# Editing a nanobody against COMM domain containing 7

The target is COMM domain containing 7 from teleost fish, possibly a single domain of it: MLQLHFTKDTLPDSVSTDFQNCNKFSEQQFVSLTDIIFRFLVDPKEADRFLQQLSEFAGENGMSAGPLRNLVKSVLLVPHGALKKTLNADQVKEDLVTLGLNEDKALHFSNQWKVHYPVLSRLAVGQTLMVNQLVDMEWKFGG

The starting binder is a 113-residue nanobody: QVQLQESGGGLVQPGGSLRLSCAASGTTLSDLVMGWYRQAPGKERELVASITSSDNTYYAESVEGRFTISRDNVKNTLYLQMNSLKPEDTAMYYCRDLFSSSWGQGTQVTVSS

Folding the sequences together gives this model.
């Protein structure tokens, strides 16, 4: 049983598999994917742009869009739960490593969490609808 | 490729107002999450305000209620209206996409009696 900060729920095995598959990205690919994810998190009303950016990323890297979207749905669980539980960057990094992500990738993602947290936390506090949109995107990639 | 030009800084007395401008070319500002940053002497750069493509705004606690970020999509220009200026607001001000790695020249704001 995984011990995680961002959730007390038992996660499907596919989530850990998706994080391990993130390790197959080059450093540059993972940085680019992280940028796409955080651009969506700070501006979630732009769901069509998010999906377009994921499709372009998939094409540039020889991936099918469907598998990429499933992988990204798993990744989004972490910032969604981290925001609800007010996690710091170290806790986010620890959870990503526990889920199987390489330490260098986990450090990069957690640094982006730290950089963008002031904006994310103000959006969540002031915008209940924004929290609901993140939950919907987590499961359906609604546009 | 992308060019951002800050302007509108100057010397102003405490309590005064300034409006900063950021003219953009080579990009469409309405597609970006844009921010105003400032750097006071001897301090790190800090984000003071941002605006998303859907017009959601963020303000740092130190400027909330006094500064207003806005965007004119026709002119492709970002603005920062600064009211009730304090000496602590003295800094070089920069506009930037929150996800960019580069900085422009900035525009100096000096608030002194």
């Amino acid at each position: 049983m995984l011990q995680l900060h961002f959730t007390k729920d038992t996660l499907p095995d596919s989530v850990s598999t998706d994080f391990q598959n993130c390790n197959k990205f080059s450093e540059q690919q993972f940085v680019s994917l992280t940028d796409i994810i955080f651009r969506f998190l700070v501006d979630p009303k732009e769901a069509d742009r998010f999906l377009q950016q994921l499709s372009e990323f998939a094409g540039e890297n020889g991936m099918s869009a469907g598998p990429l979207r499933n992988l990204v749905k798993s990744v989004l669980l972490v910032p969604h739960g981290a925001l609800k539980k007010t996690l710091n960057a170290d806790q986010v990094k620890e959870d990503l490593v526990t889920l199987g992500l390489n330490e260098d990738k986990a450090l990069h993602f957690s640094n982006q969490w730290k950089v963008h947290y002031p904006v994310l936390s103000r959006l969540a506090v002031g915008q209940t609808l924004m929290v609901n949109q993140l939950v919907d995107m987590e499961w359906k990639f609604g546009g | 490729q992308v060019q951002l030009q800050e302007s509108g800084g100057g010397l102003v007395q405490p309590g005064g107002s300034l409006r900063l401008s950021c003219a953009a070319s080579g990009t469409t500002l309405s597609d970006l999450v844009m921010g105003w940053y400032r750097q006071a002497p001897g301090k790190e750069r800090e984000l003071v305000a941002s605006i998303t493509s859907s017009d959601n705004t963020y303000y740092a606690e130190s400027v909330e209620g006094r500064f207003t970020i806005s965007r004119d999509n026709v002119k492709n220009t970002l603005y920062l209206q600064m009211n009730s200026l304090k000496p602590e607001d003295t800094a070089m001000y920069y506009c930037r996409d929150l996800f960019s790695s580069s900085w422009g020249q900035g525009t100096q704001v000096t608030v002194s009696s």

Residues are numbered sequentially along each chain, not by an antibody scheme. Every structure and outcome here is a computed prediction, and none comes from an experiment.

The site on the target includes a helical stretch carrying D35, F38, R39 and V42, a loop with D43, K45 and E46, and helical R49 just beyond. Another helical stretch contributes Q112, V115, H116, P118, V119 and R122. The nanobody meets this surface with all three CDR loops, and its framework residue E64 forms a salt bridge with target R122.

Each design is compared with the baseline, the best design so far.

## D31H, Y59I and L98N

Binder D31 in CDR1 and Y59 in CDR2 make backbone hydrogen bonds to target R49 and R122, respectively. L98 in CDR3 only grazes target H116 and V119.

Together, the edits are predicted to be tolerated, with no real gain, and the baseline stays. Both backbone bonds survive, as they need no particular side chain. H31 adds a hydrogen bond to target E46, N98 makes no lasting contact, and binder T52 loses its hold on target D43. Gains and losses may cancel.

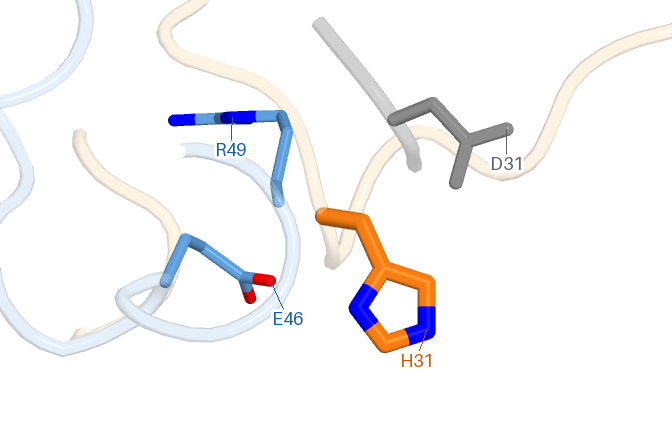
D31H beside target E46 and R49, with the old side chain gray, the new one orange and target residues blue. Here and below, any dashes link polar atoms that lie close in one sampled model; the text goes by what most predictions agree on, which may be fewer bonds.

## Y58F, Y59W and F99L

In CDR2, binder Y58 lies against target P118, V119 and R122, next to the backbone bond from Y59. In CDR3, F99 rests on target F38, R39, V42 and H116.

This design ranks far lower and has no reliable bound structure. Two packing residues change at once, so the loss cannot be assigned to one edit.

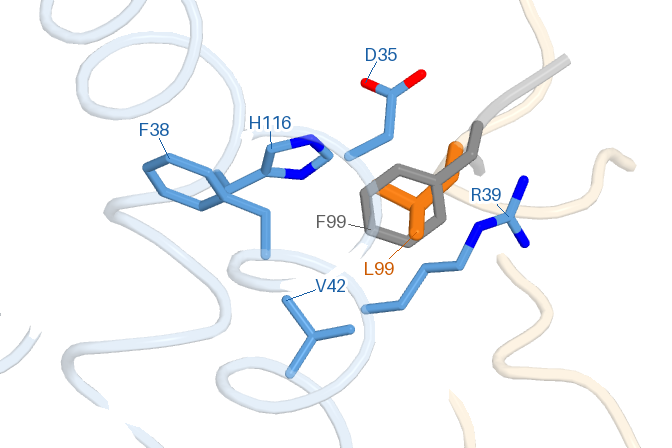
F99L with target D35, F38, R39, V42 and H116.

## F99V

Here only binder F99 changes, trading the ring that meets target F38, R39, V42 and H116 for a short, branched side chain.

Computed binding goes down sharply, and the nanobody cannot be placed with confidence. Hydrophobic character alone is apparently not enough here.

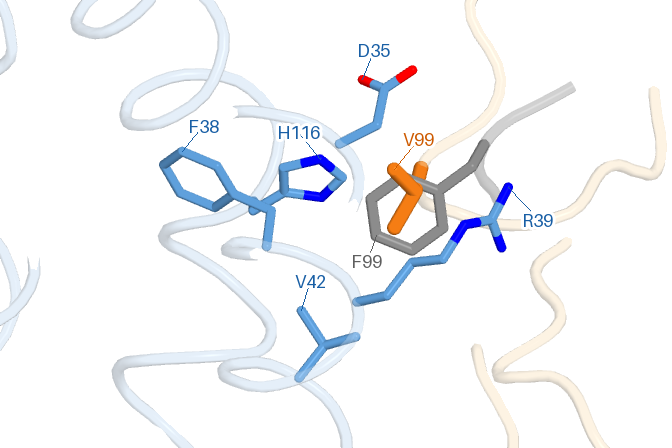
F99V with target D35, F38, R39, V42 and H116.

## F99Y

Tyrosine keeps the ring of binder F99, which lies on the same target patch, and adds a hydroxyl.

The edit is predicted to be severely damaging, with no dependable complex. The hydroxyl may find no room or partner at the ring's tip.

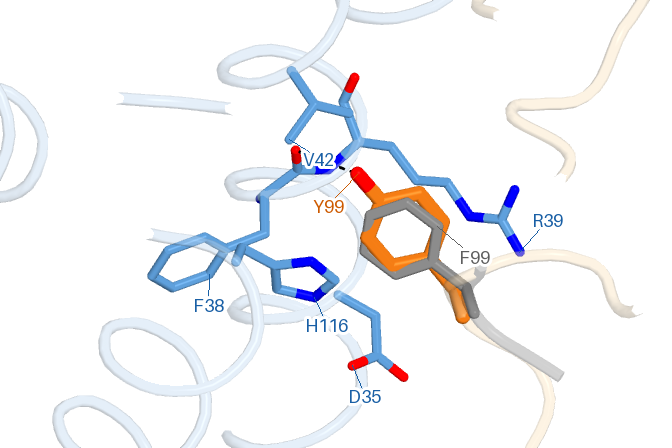
F99Y with target D35, F38, R39, V42 and H116.

## D55G

Binder D55 sits in CDR2 and has no persistent contact with the target.

Glycine is predicted to boost binding, and this design becomes the baseline. G55 makes no contact either, but binder S54 gains a backbone hydrogen bond to target D43, while S53 gives up a hydrogen bond to it. Binder F99 now also reaches target D35. Glycine may let the loop settle better, and removing a negative charge near an acidic target loop may help too.

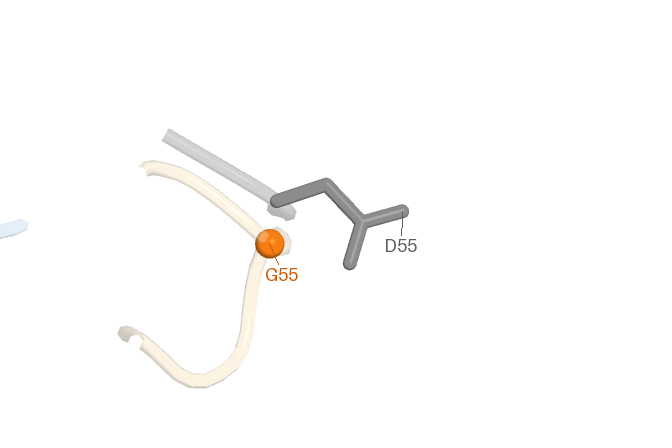
D55G, with no target residue near enough to be drawn.

## F99L

Leucine now replaces binder F99 on its own, in a baseline where the ring touches target D35, F38, R39, V42 and H116.

The edit is expected to reduce affinity greatly and leaves no credible pose. Leucine may be unable to reproduce the flat ring's fit, and this edit could alone explain the earlier triple's result.

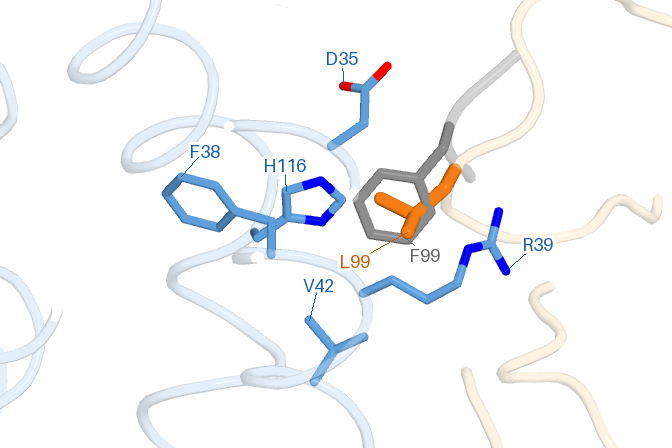
F99L with target D35, F38, R39, V42 and H116.

## D31E, D97F and L98Q

In this baseline, binder D31 forms a salt bridge with target R49. In CDR3, D97 forms one with target R39, and L98 leans on target H116.

The combination ranks much lower, and its placement is uncertain. Phenylalanine cannot keep the salt bridge and adds bulk, but any of the edits could contribute.

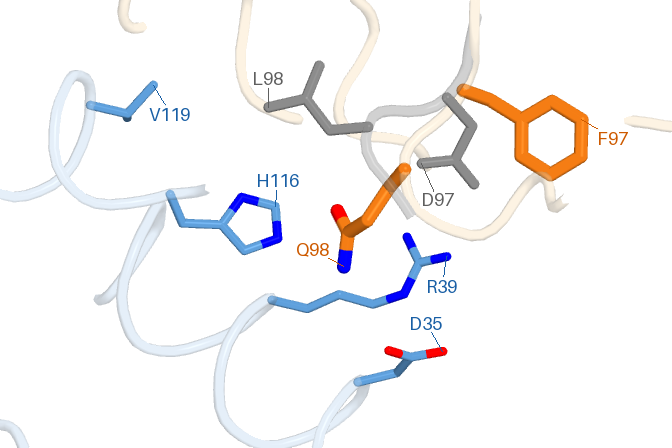
L98Q and D97F, laid onto the earlier design's pose, with target D35, R39, H116 and V119.

## L98P

Binder L98, which rests against target H116, becomes proline.

Predicted binding falls steeply, with no trustworthy complex. Since asparagine was tolerated here in an earlier combination, the likelier problem is proline's constraint on the CDR3 backbone than the loss of leucine.

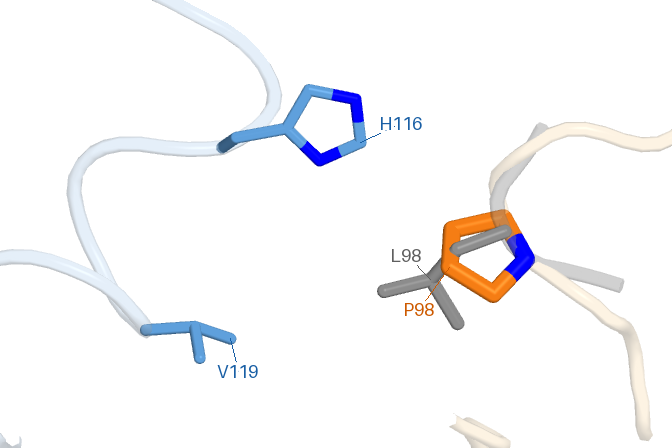
L98P with target H116 and V119.

## Y58D

Aspartate replaces the binder ring that covers target P118, V119 and R122.

This is predicted to diminish binding drastically, and no firm pose emerges. Aspartate could in principle pair with arginine, but it probably cannot replace broad packing over proline and valine.

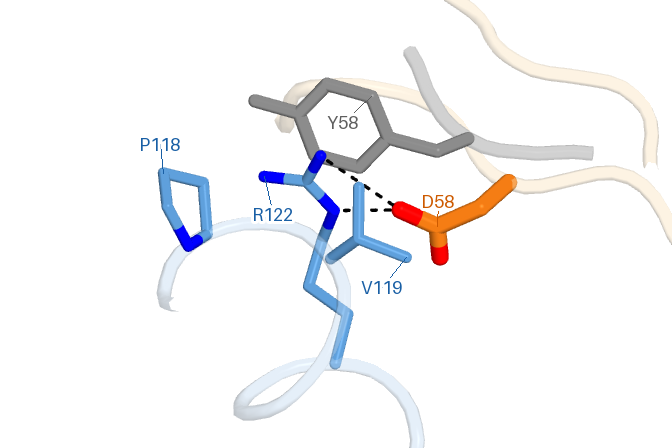
Y58D with target P118, V119 and R122.

## S54L

Binder S54 in CDR2 hydrogen-bonds to target D43 through both backbone and side chain, and touches target K45.

With leucine, computed binding goes far down and the binder has no assured position. Leucine lacks the hydroxyl and would put a greasy group against a charged loop.

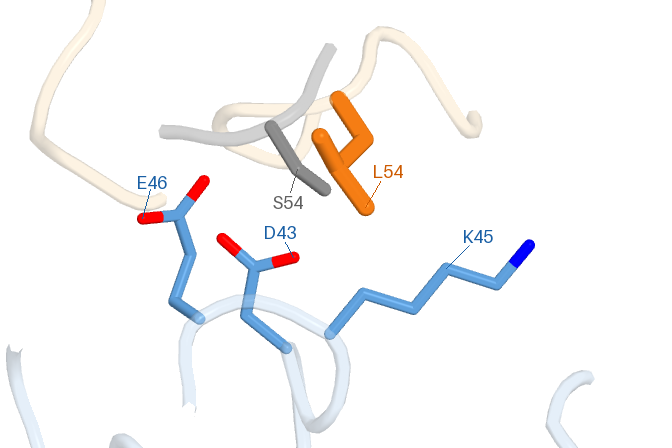
S54L with target D43, K45 and E46.

## S54N

Asparagine offers a larger polar group where binder S54 meets target D43 and K45.

It too ranks far lower, without a convincing complex. Polarity does not seem to suffice, and the position probably needs serine's small size and closely placed hydroxyl.

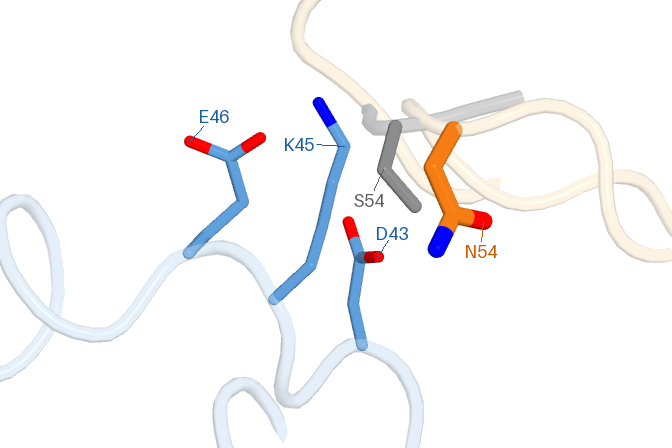
S54N with target D43, K45 and E46.

## F99K

A long, positive side chain replaces binder F99 among target D35, F38, R39, V42 and H116.

Lysine is predicted to be highly damaging, and the bound arrangement is unresolved. Any attraction to target D35 may be outweighed by lost packing and repulsion from target R39.

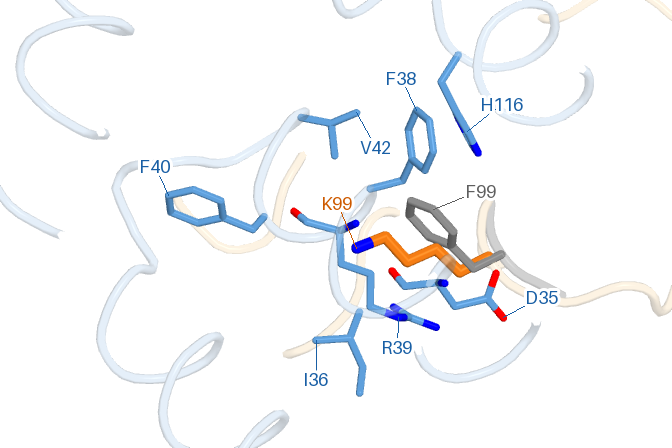
F99K, laid onto the earlier design's pose, with target D35, I36, F38, R39, F40, V42 and H116.

## S53D

Binder S53 in CDR2 makes a backbone hydrogen bond to target D43, touches target E46 and hydrogen-bonds to target R49.

Aspartate is expected to reduce affinity substantially. D53 does form a salt bridge with target R49, but it also sits close to the like charge of target D43. The salt bridges from binder D31 and D97 disappear, as does the backbone bond from S54. The new charge pair seems to cost more than it earns.

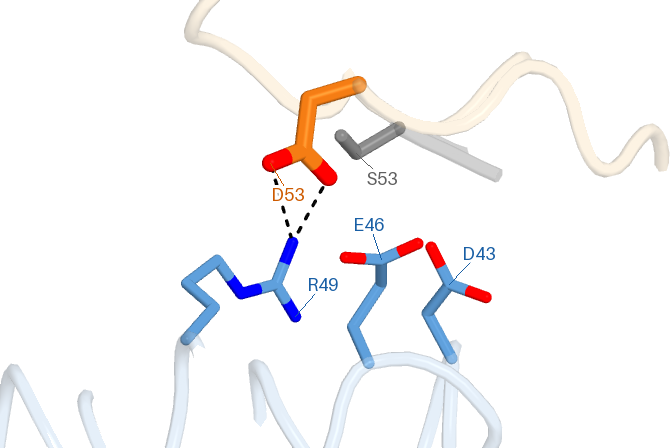
S53D with target D43, E46 and R49.

## S50A, Y59F and D97S

Binder S50 in CDR2 just brushes target V119. Y59 has its backbone bond to target R122, and D97 its salt bridge with target R39.

This design ranks lower. A50 still skims target V119, F59 only grazes target R122, and S97 has no stable contact. Binder S53 gains a hydrogen bond to target D43 as S54 loses its backbone bond there. The lost polar contacts plausibly explain the decline, though no edit is isolated.

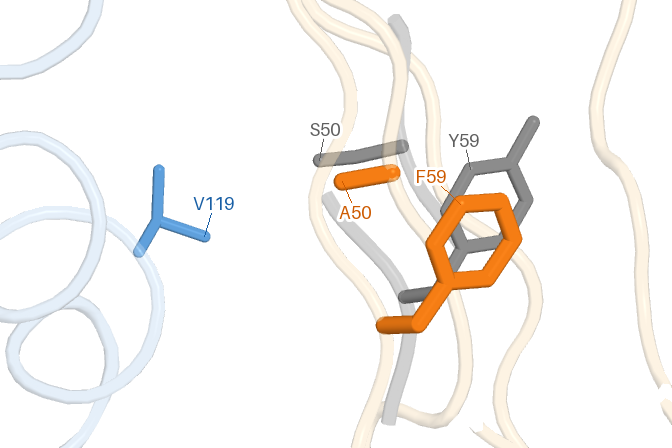
Y59F and S50A with target V119.

## S30R, N56S and F99N

Binder S30 in CDR1 makes glancing contact with target R49, as N56 in CDR2 does with target D43 and L123. F99 sits on target D35, F38, R39, V42 and H116.

The set is predicted to be advantageous and becomes the baseline. R30 has no settled contact, while S56 hydrogen-bonds to target K45. N99 touches target D35, hydrogen-bonds to H116 and makes a backbone bond to Q112. Binder V33 gains packing with target R39, and binder T52 with target V42, although the D97 salt bridge goes.

Asparagine may offer a polar alternative to the ring's fit that the other replacements could not. With three edits together, however, none can claim the credit.

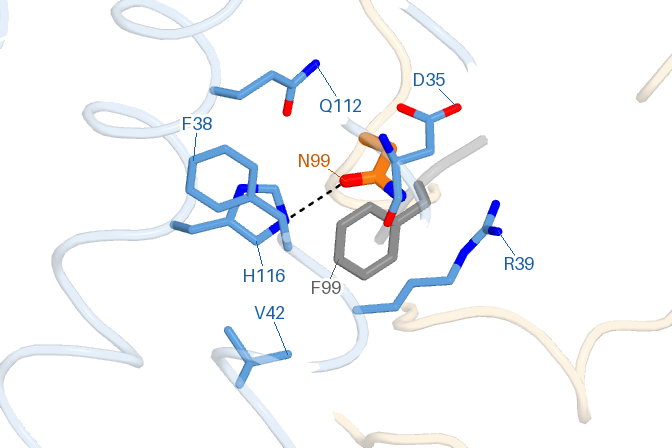
F99N with target D35, F38, R39, V42, Q112 and H116.

## V33I

Binder V33 in CDR1 nestles against target R39 and V42, and isoleucine adds a single carbon.

Computed binding goes down markedly. I33 keeps the same partners, but binder S56 loses its hydrogen bond to target K45. The extra bulk may shift the binder, though the contacts hardly explain so large a drop.

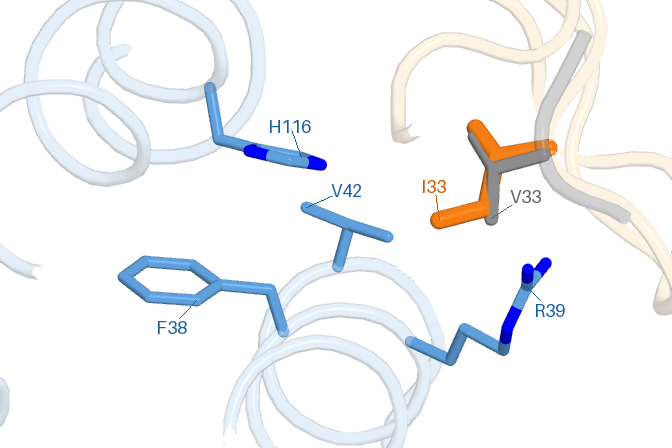
V33I with target F38, R39, V42 and H116.

## S53Y

In the current baseline, binder S53 hydrogen-bonds to target D43. Tyrosine is far larger and uncharged.

The edit is expected to enhance affinity and is carried forward. Y53 bonds to target D43 through its backbone and lays its ring against target E46 and R49. It probably gains packing without the repulsion that aspartate brought.

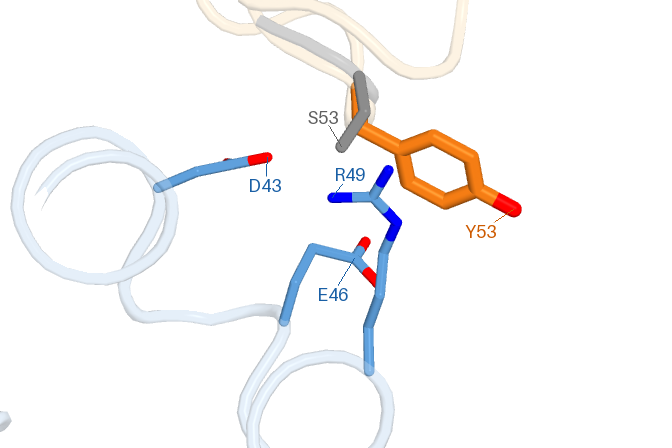
S53Y with target D43, E46 and R49.

## S50I

Binder S50, only lightly in touch with target V119, becomes a bulkier hydrophobic residue.

The design ranks much lower and yields no reliable pose. A light contact need not mean spare room, and isoleucine may crowd the interface or neighboring binder residues.

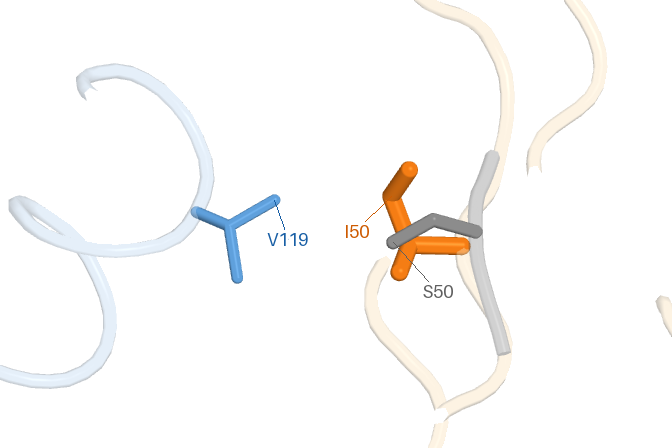
S50I with target V119.

## The resulting design

The best design carries S30R, S53Y, D55G, N56S and F99N: QVQLQESGGGLVQPGGSLRLSCAASGTTLRDLVMGWYRQAPGKERELVASITYSGSTYYAESVEGRFTISRDNVKNTLYLQMNSLKPEDTAMYYCRDLNSSSWGQGTQVTVSS

It ranks far higher than the start, and its predicted interface is confident.

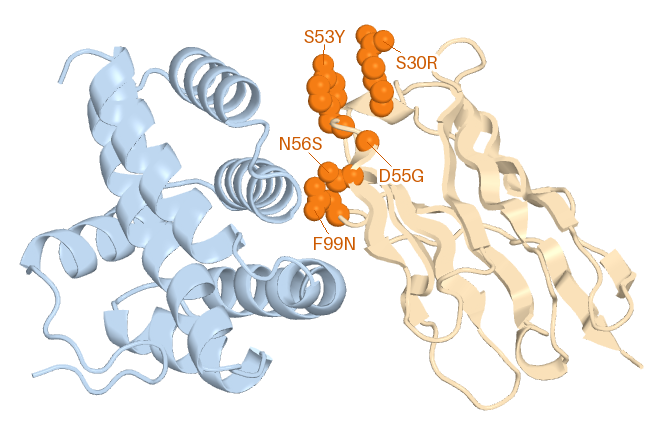
The whole final complex, with the target pale blue, the binder pale orange and side chains that differ from the start as orange spheres.

## What this target wants from a binder

At the target's D43 loop, the predictions favor close hydrogen bonding from binder T52, S54 and S56, with glycine at 55 and serine kept at 54. At binder position 53 they favor a neutral ring against target E46 and R49, and disfavor an acid. Binder D31 supplies the charge partner for target R49.

On the helices, they favor valine at binder 33 against target R39 and V42, and tyrosine at 58 over target P118, V119 and R122. The backbone of binder Y59 and the acid of E64 also hold target R122. Binder position 99 is selective, taking phenylalanine for packing or, alongside S30R and N56S, asparagine for hydrogen bonding to target H116.

The predictions argue against valine, leucine, tyrosine or lysine at binder 99, proline at 98, aspartate at 58, and added bulk at 33, 50 or 54.